The target is the tRNA threonylcarbamoyladenosine biosynthesis protein TsaE.

Target sequence (residues named without a prefix): MPDKRELNKIITNSPEETVGVGKKIASRLKSGDIIYLYGELGSGKTVLVKGICQGLGVKEDVTSSSFVIATEYKGKILVSHIDLYRLDKGDIAELPIDEYILQDGITLIEWADRINNRYKEGLCIKINIIGTNKREFIFENFRD

Starting antibody Fv (heavy chain H: and light chain L:, each numbered sequentially): VH: QVQLQESGPGLVKPSETLSLTCTVSGFSRSINAIHWVRQAPGKGLEWLGVIDFKRQTAYNTPFTSRLTISVDTSKNQFSLKLSSVTAADTAVYYCARQDRKGLYHWGQGTLVTVSS VL: EIVLTQSPDFQSVTPKEKVTITCRASQSGSSPVHWYQQKPDQSPKLLIKHDDTLESGIPSRFSGSGSGTDFTLTINSLEAEDAATYYCQQQSNNHVTFGQGTKLEIK

All structures and mutation effects described here are inferred from computational predictions, not measured.

## Variant 1

H:A58V/H:R97V/L:D52W/L:N94I is predicted to weaken binding greatly relative to the starting Fv, which serves as the parent until a variant improves on it. In the parent, L:D52 in CDR-L2 forms a salt bridge with target K74, H:A58 and L:N94 rest against F67, and H:R97 grazes Y100. Tryptophan cannot supply the charge that pairs with K74, which may contribute. However, the variant has no reliable modelled pose, so its new contacts are unknown.

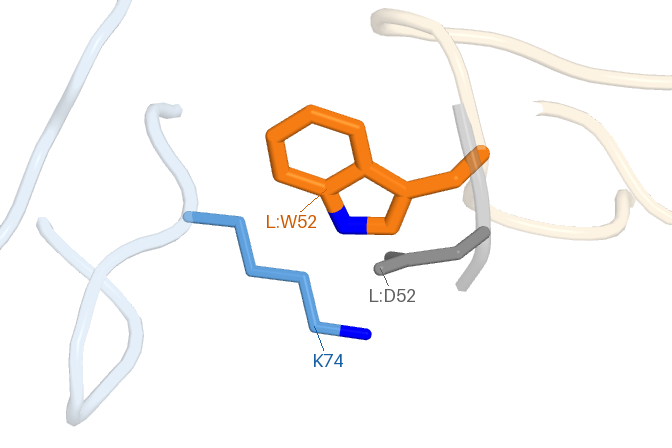
L:D52W beside target K74, with the old side chain gray, the new one orange and target residues blue, as in all the close-ups. The close-ups each come from a single predicted structure, whose polar contacts are dashed; the description keeps to bonds found in a majority of the models.

## Variant 2

With H:K54W/H:Q98Y, predicted affinity decreases sharply. The parent's H:K54, in CDR-H2, lies along R86 and pairs with the acidic D88 and D91, while H:Q98 in CDR-H3 touches V68. The variant cannot be placed with confidence. Lost charge pairing and crowding by the larger rings are both plausible causes.

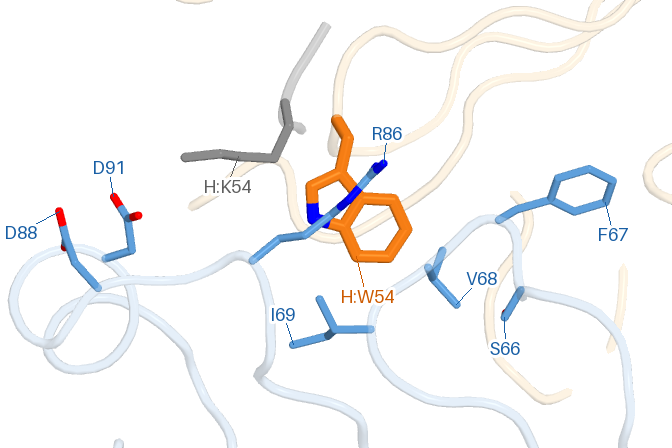
H:K54W with target residues including R86, D88 and D91.

## Variant 3

H:F53M/L:S30I is predicted to impair binding severely. Before mutation, H:F53 in CDR-H2 nestles against the loop residues I69, R86 and L87, and L:S30 in CDR-L1 contacts E60 and hydrogen-bonds to D61. Methionine replaces a rigid ring with a flexible chain, and isoleucine removes a hydroxyl beside an acidic loop. Either could matter, but the new pose is too uncertain to tell.

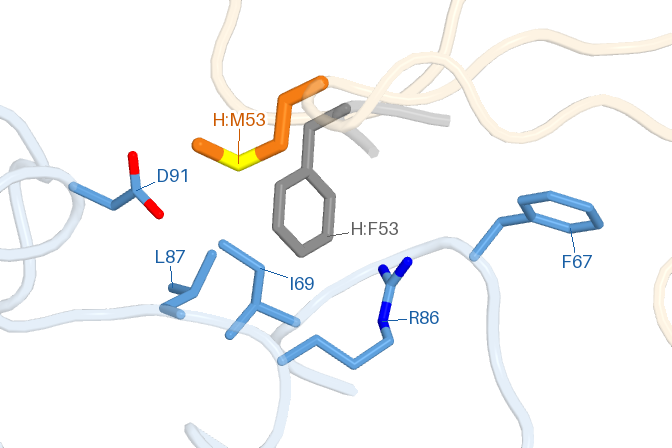
H:F53M with target residues including I69, R86 and L87.

## Variant 4

A large decrease in predicted affinity follows H:V50W/H:D52V/H:F53L/H:R97L. The CDR-H2 mutations alter a single patch, where H:V50 and H:D52 touch F67, H:D52 forms a salt bridge with R86, and H:F53 sits alongside. Valine gives up the charge and tryptophan may overfill the space beside F67, though no dependable complex emerges to check this.

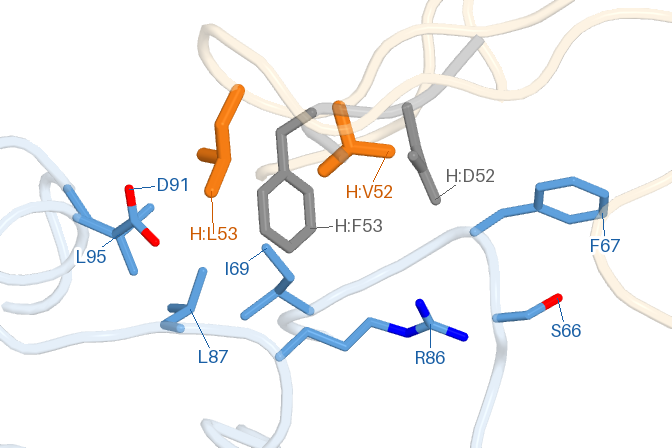
H:D52V/H:F53L with target residues including F67, I69, R86 and L87.

## Variant 5

H:Q56R/L:D52E is predicted to weaken binding greatly, and leaves the pose unresolved. H:Q56 hydrogen-bonds to R86 in the parent, so arginine here may bring like charges together. L:D52E keeps the negative charge that pairs with K74, but its extra methylene could upset the salt bridge's geometry.

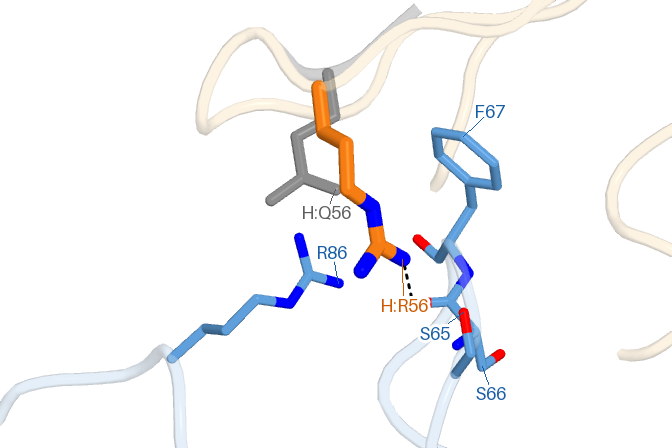
H:Q56R with target S65, S66, F67 and R86.

## Variant 6

Predicted affinity decreases with L:S30G/L:H50A. Glycine loses the serine's hold on E60 and D61. In CDR-L2, L:H50 hydrogen-bonds to the E72 backbone and leans on K74, whereas alanine hardly reaches K74. The L:K49 salt bridge to E72 and the L:T53 hydrogen bond to K74 also vanish, suggesting that the light-chain contacts along this target strand support one another.

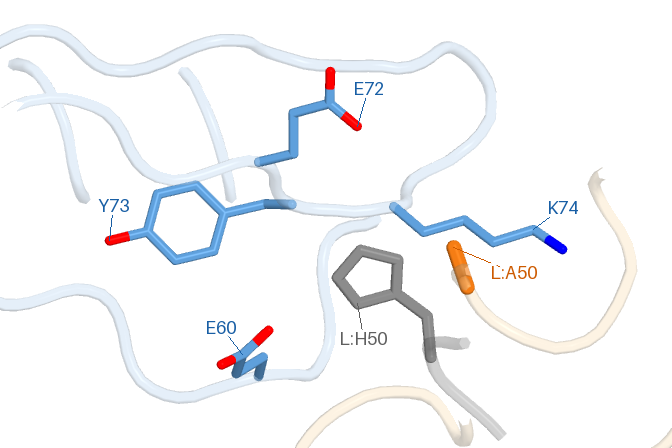
L:H50A with target E60, E72, Y73 and K74.

## Variant 7

H:Q56M/L:T53P is predicted to impair binding. Both mutations remove hydrogen-bonding side chains: H:Q56 bonds to R86 and L:T53 to K74. Proline may also distort the CDR-L2 backbone, but without a trustworthy pose the cause stays open.

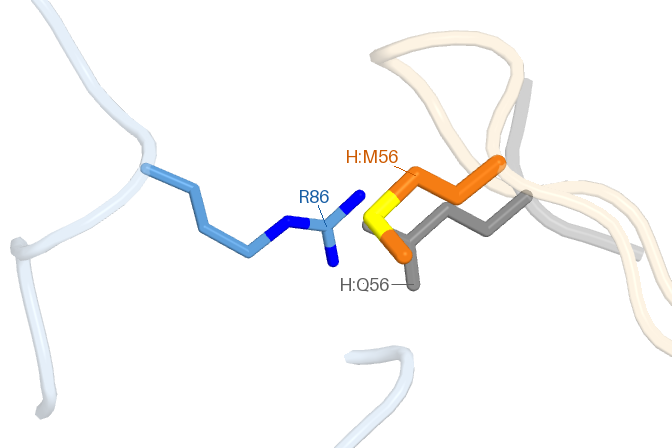
H:Q56M with target R86.

## Variant 8

For H:F27N/H:F53N, predicted affinity decreases steeply. H:F27 in CDR-H1 only brushes E99 in the parent, while H:F53 meets I69, R86 and L87. Small, polar asparagines might sacrifice packing both against the target and within the antibody's own loops. No convincing bound arrangement is found.

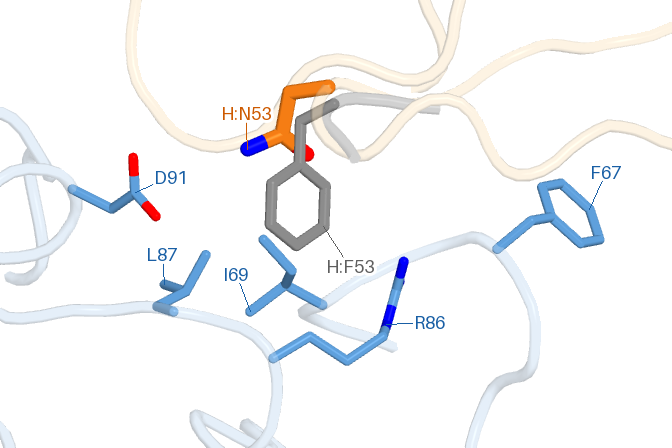
H:F53N with target residues including I69, R86 and L87.

## Variant 9

H:F27H/H:R29T/H:V50P/H:R100S leaves predicted affinity essentially unchanged, and the parent is retained. H:R100 in CDR-H3 contacts T71, E72 and Y100, with a salt bridge to E72 and a hydrogen bond to the E99 backbone. Serine stays against T71 and E72 and bonds to the E72 backbone instead, which may partly compensate.

H:P50 still meets F67, and H:H27 skims P96 and E99. H:T29 loses the contact with E94, and H:K54 no longer pairs with D88. These losses appear tolerable, at least in this combination.

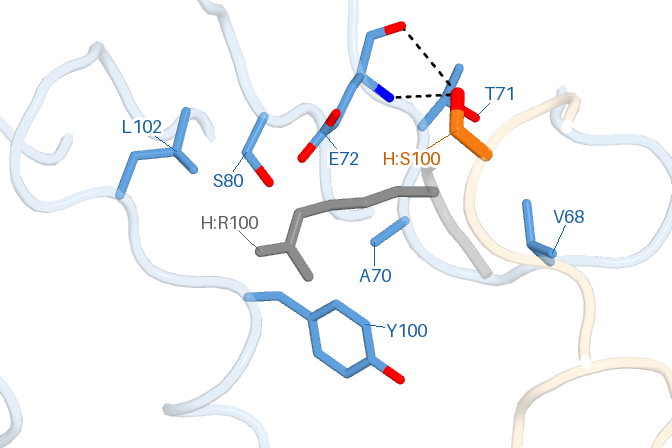
H:R100S with target residues including T71, E72 and Y100.

## Variant 10

H:F53M/H:R100K is predicted to weaken binding. Methionine makes no lasting contact where phenylalanine meets I69, R86 and L87. Lysine preserves the E72 salt bridge and the Y100 contact, but loses T71 and the hydrogen bond to the E99 backbone. Both sites shed interactions without gaining new ones, which may explain the decline.

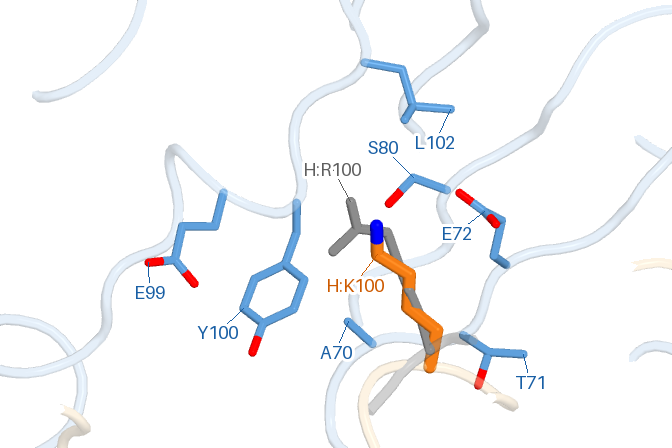
H:R100K with target residues including T71, E72, E99 and Y100.

## Variant 11

With H:F53H/H:A58L, predicted affinity increases, and this variant becomes the parent. Leucine, like the alanine it replaces in CDR-H2, touches F67, but offers the ring more hydrophobic surface. Histidine makes only glancing contact with R86, L87 and D91, so it packs less than phenylalanine, although a compact polar ring may suit these charged surroundings. The gain cannot be assigned to either mutation alone.

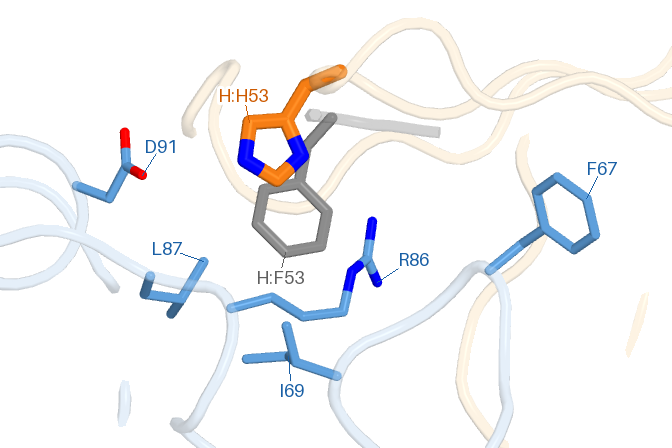
H:F53H with target residues including R86, L87 and D91.

## Variant 12

H:R29Y/H:S30Y/H:R100S/L:H50W is predicted to impair binding relative to the new parent. H:Y29 loses the arginine's salt bridge to E94, while H:Y30 simply maintains contact with D91. H:S100 touches A70 and Y100 and pairs backbone to backbone with E72, but cannot form arginine's salt bridge. L:W50 lies against K74 and L78 without histidine's hydrogen bond to E72.

Elsewhere, H:K101 replaces L:K49 as a charge partner of E72, and H:Q56 leaves F67. Since H:R100S is tolerated in variant 9, the wider loss of polar contacts may matter more than that mutation alone.

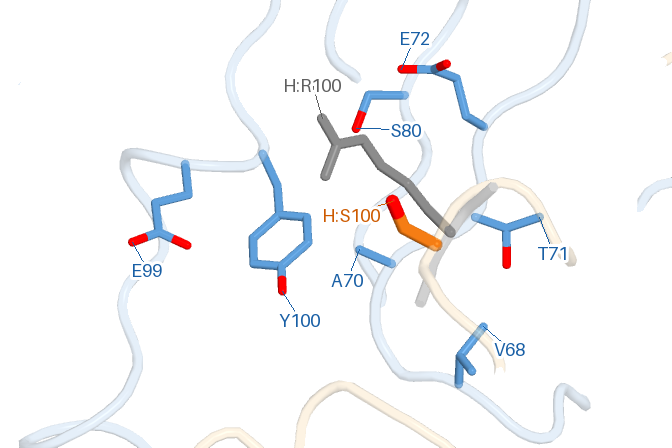
H:R100S with target residues including A70, E72 and Y100.

## Variant 13

Predicted affinity decreases with H:H53Y/H:T57W. Of histidine's light contacts with R86, L87 and D91, tyrosine keeps only the last. H:W57 remains at the fringe of F67, as the threonine does. The added bulk brings no new packing and may strain CDR-H2, but such faint contacts explain little.

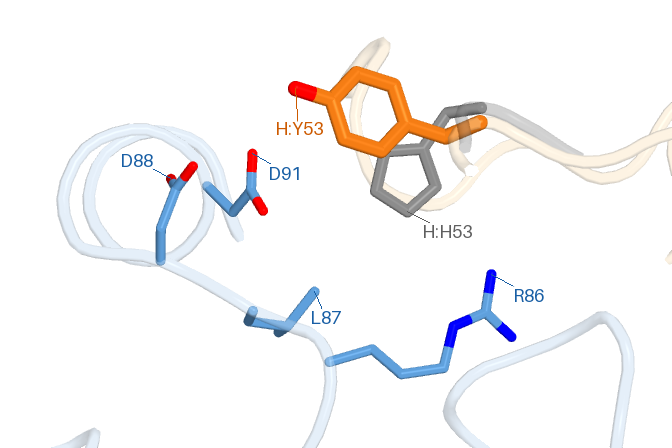
H:H53Y with target R86, L87, D88 and D91.

## Variant 14

H:S28P/H:D52N is predicted to strengthen binding, and both mutations pass into the parent. In CDR-H1, proline settles against E94, which serine only grazes, and may stiffen the loop. H:N52 still touches F67 but trades aspartate's salt bridge with R86 for a hydrogen bond to the F67 backbone. Unlike a carboxylate, its amide can donate as well as accept hydrogen bonds. Either mutation could outweigh the accompanying loss of F67 contact by H:A33 and H:L58.

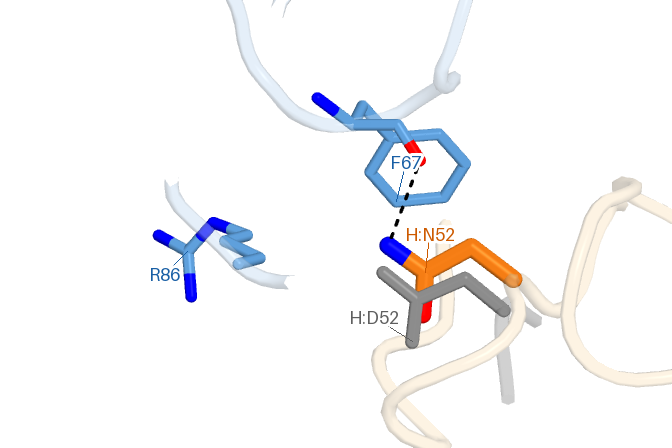
H:D52N with target F67 and R86.

## Variant 15

H:S30A/H:I31A/H:I34W/L:T53I is predicted to improve binding and becomes the parent. H:A30 rests on the hydrophobic L95, whereas serine only skirts L87 and D91. H:A31 gives up isoleucine's packing against I69, leaving faint contact with I69 and Y100. Neither residue at H:34 steadily touches the target, so any effect there is probably indirect. L:I53 replaces a hydrogen bond to K74 with nonpolar contact.

New contacts form between H:P28 and P96, H:N32 and A70, and H:R100 and L102, while H:F27 leaves P96. The smaller side chains may let CDR-H1 seat differently, though no single mutation is isolated.

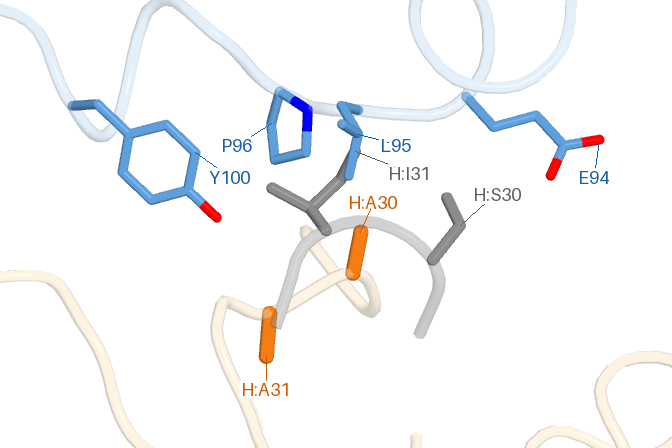
H:S30A/H:I31A with target E94, L95, P96 and Y100, the old binder superimposed on the new pose.

## Variant 16

Predicted affinity holds about steady with H:P28L/L:G29N, so neither mutation is kept. Leucine retains proline's contact with P96 and also reaches E94, perhaps at the cost of loop rigidity. Neither glycine nor asparagine at L:29 consistently engages the target.

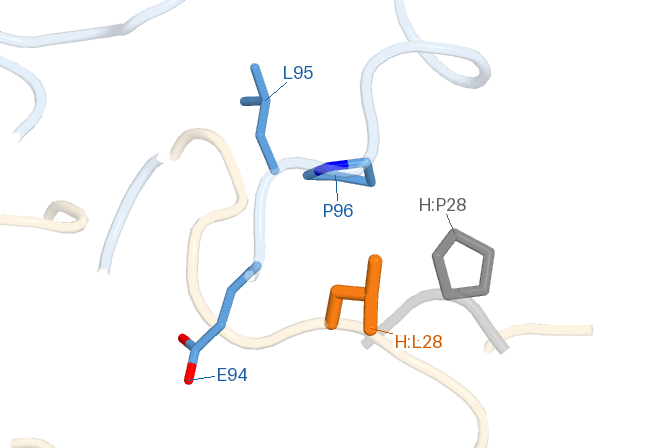
H:P28L with target E94, L95 and P96, the old binder superimposed on the new pose.

## The final design

Variant 15 is the best design overall, with a large increase in predicted affinity over the start. It carries H:S28P/H:S30A/H:I31A/H:I34W/H:D52N/H:F53H/H:A58L/L:T53I.

Final sequence: VH: QVQLQESGPGLVKPSETLSLTCTVSGFPRAANAWHWVRQAPGKGLEWLGVINHKRQTLYNTPFTSRLTISVDTSKNQFSLKLSSVTAADTAVYYCARQDRKGLYHWGQGTLVTVSS VL: EIVLTQSPDFQSVTPKEKVTITCRASQSGSSPVHWYQQKPDQSPKLLIKHDDILESGIPSRFSGSGSGTDFTLTINSLEAEDAATYYCQQQSNNHVTFGQGTKLEIK

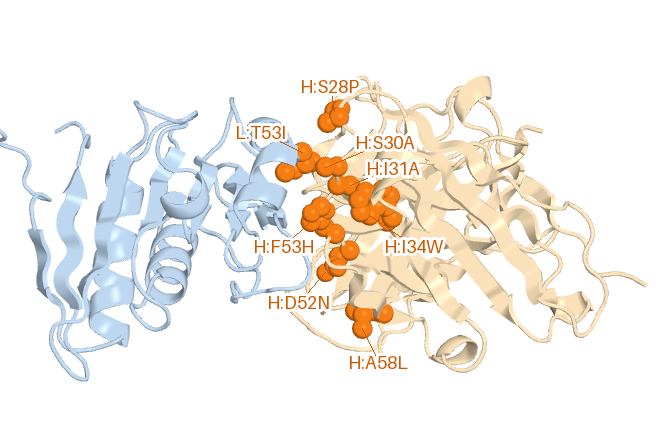
The final complex, with the target pale blue, the binder pale orange and side chains that differ from the start as orange spheres.

## What the predictions favor against TsaE

Because every variant combines mutations, preferences at single positions are inferences. Along the strand from A70 to K74, the predictions favor complementary charges and hydrogen bonds. H:R100 and L:K49 pair with E72, L:D52 pairs with K74, and L:H50 bonds to both target residues. On the nearby helices, D91 and E99 are met by the basic H:K54 and H:R97, while the small, polar L:S30 fits the loop at E60 and D61.

Target F67 is surrounded by the aliphatic H:V50 and H:L58 and the amides H:N52, H:Q56 and L:N94. Asparagines also grip the target backbone, H:N52 at F67 and H:N32 at I69 and A70. Compact nonpolar residues at H:28, H:30 and H:31 appear to suit the region around L95 and P96, although leucine is tolerated at H:28. Histidine at H:53 lies against L87.

The predictions argue against removing polar contacts around E72 and K74 without replacing them, and against adding tryptophan or tyrosine to CDR-H2 or CDR-L2. Every variant that changes H:K54, H:Q56, L:S30, L:H50 or L:D52, or puts methionine, leucine, asparagine or tyrosine at H:53, is predicted to weaken binding. The favored approach is to preserve the charge pairing at the target strand while refining the fit of CDR-H1 and CDR-H2.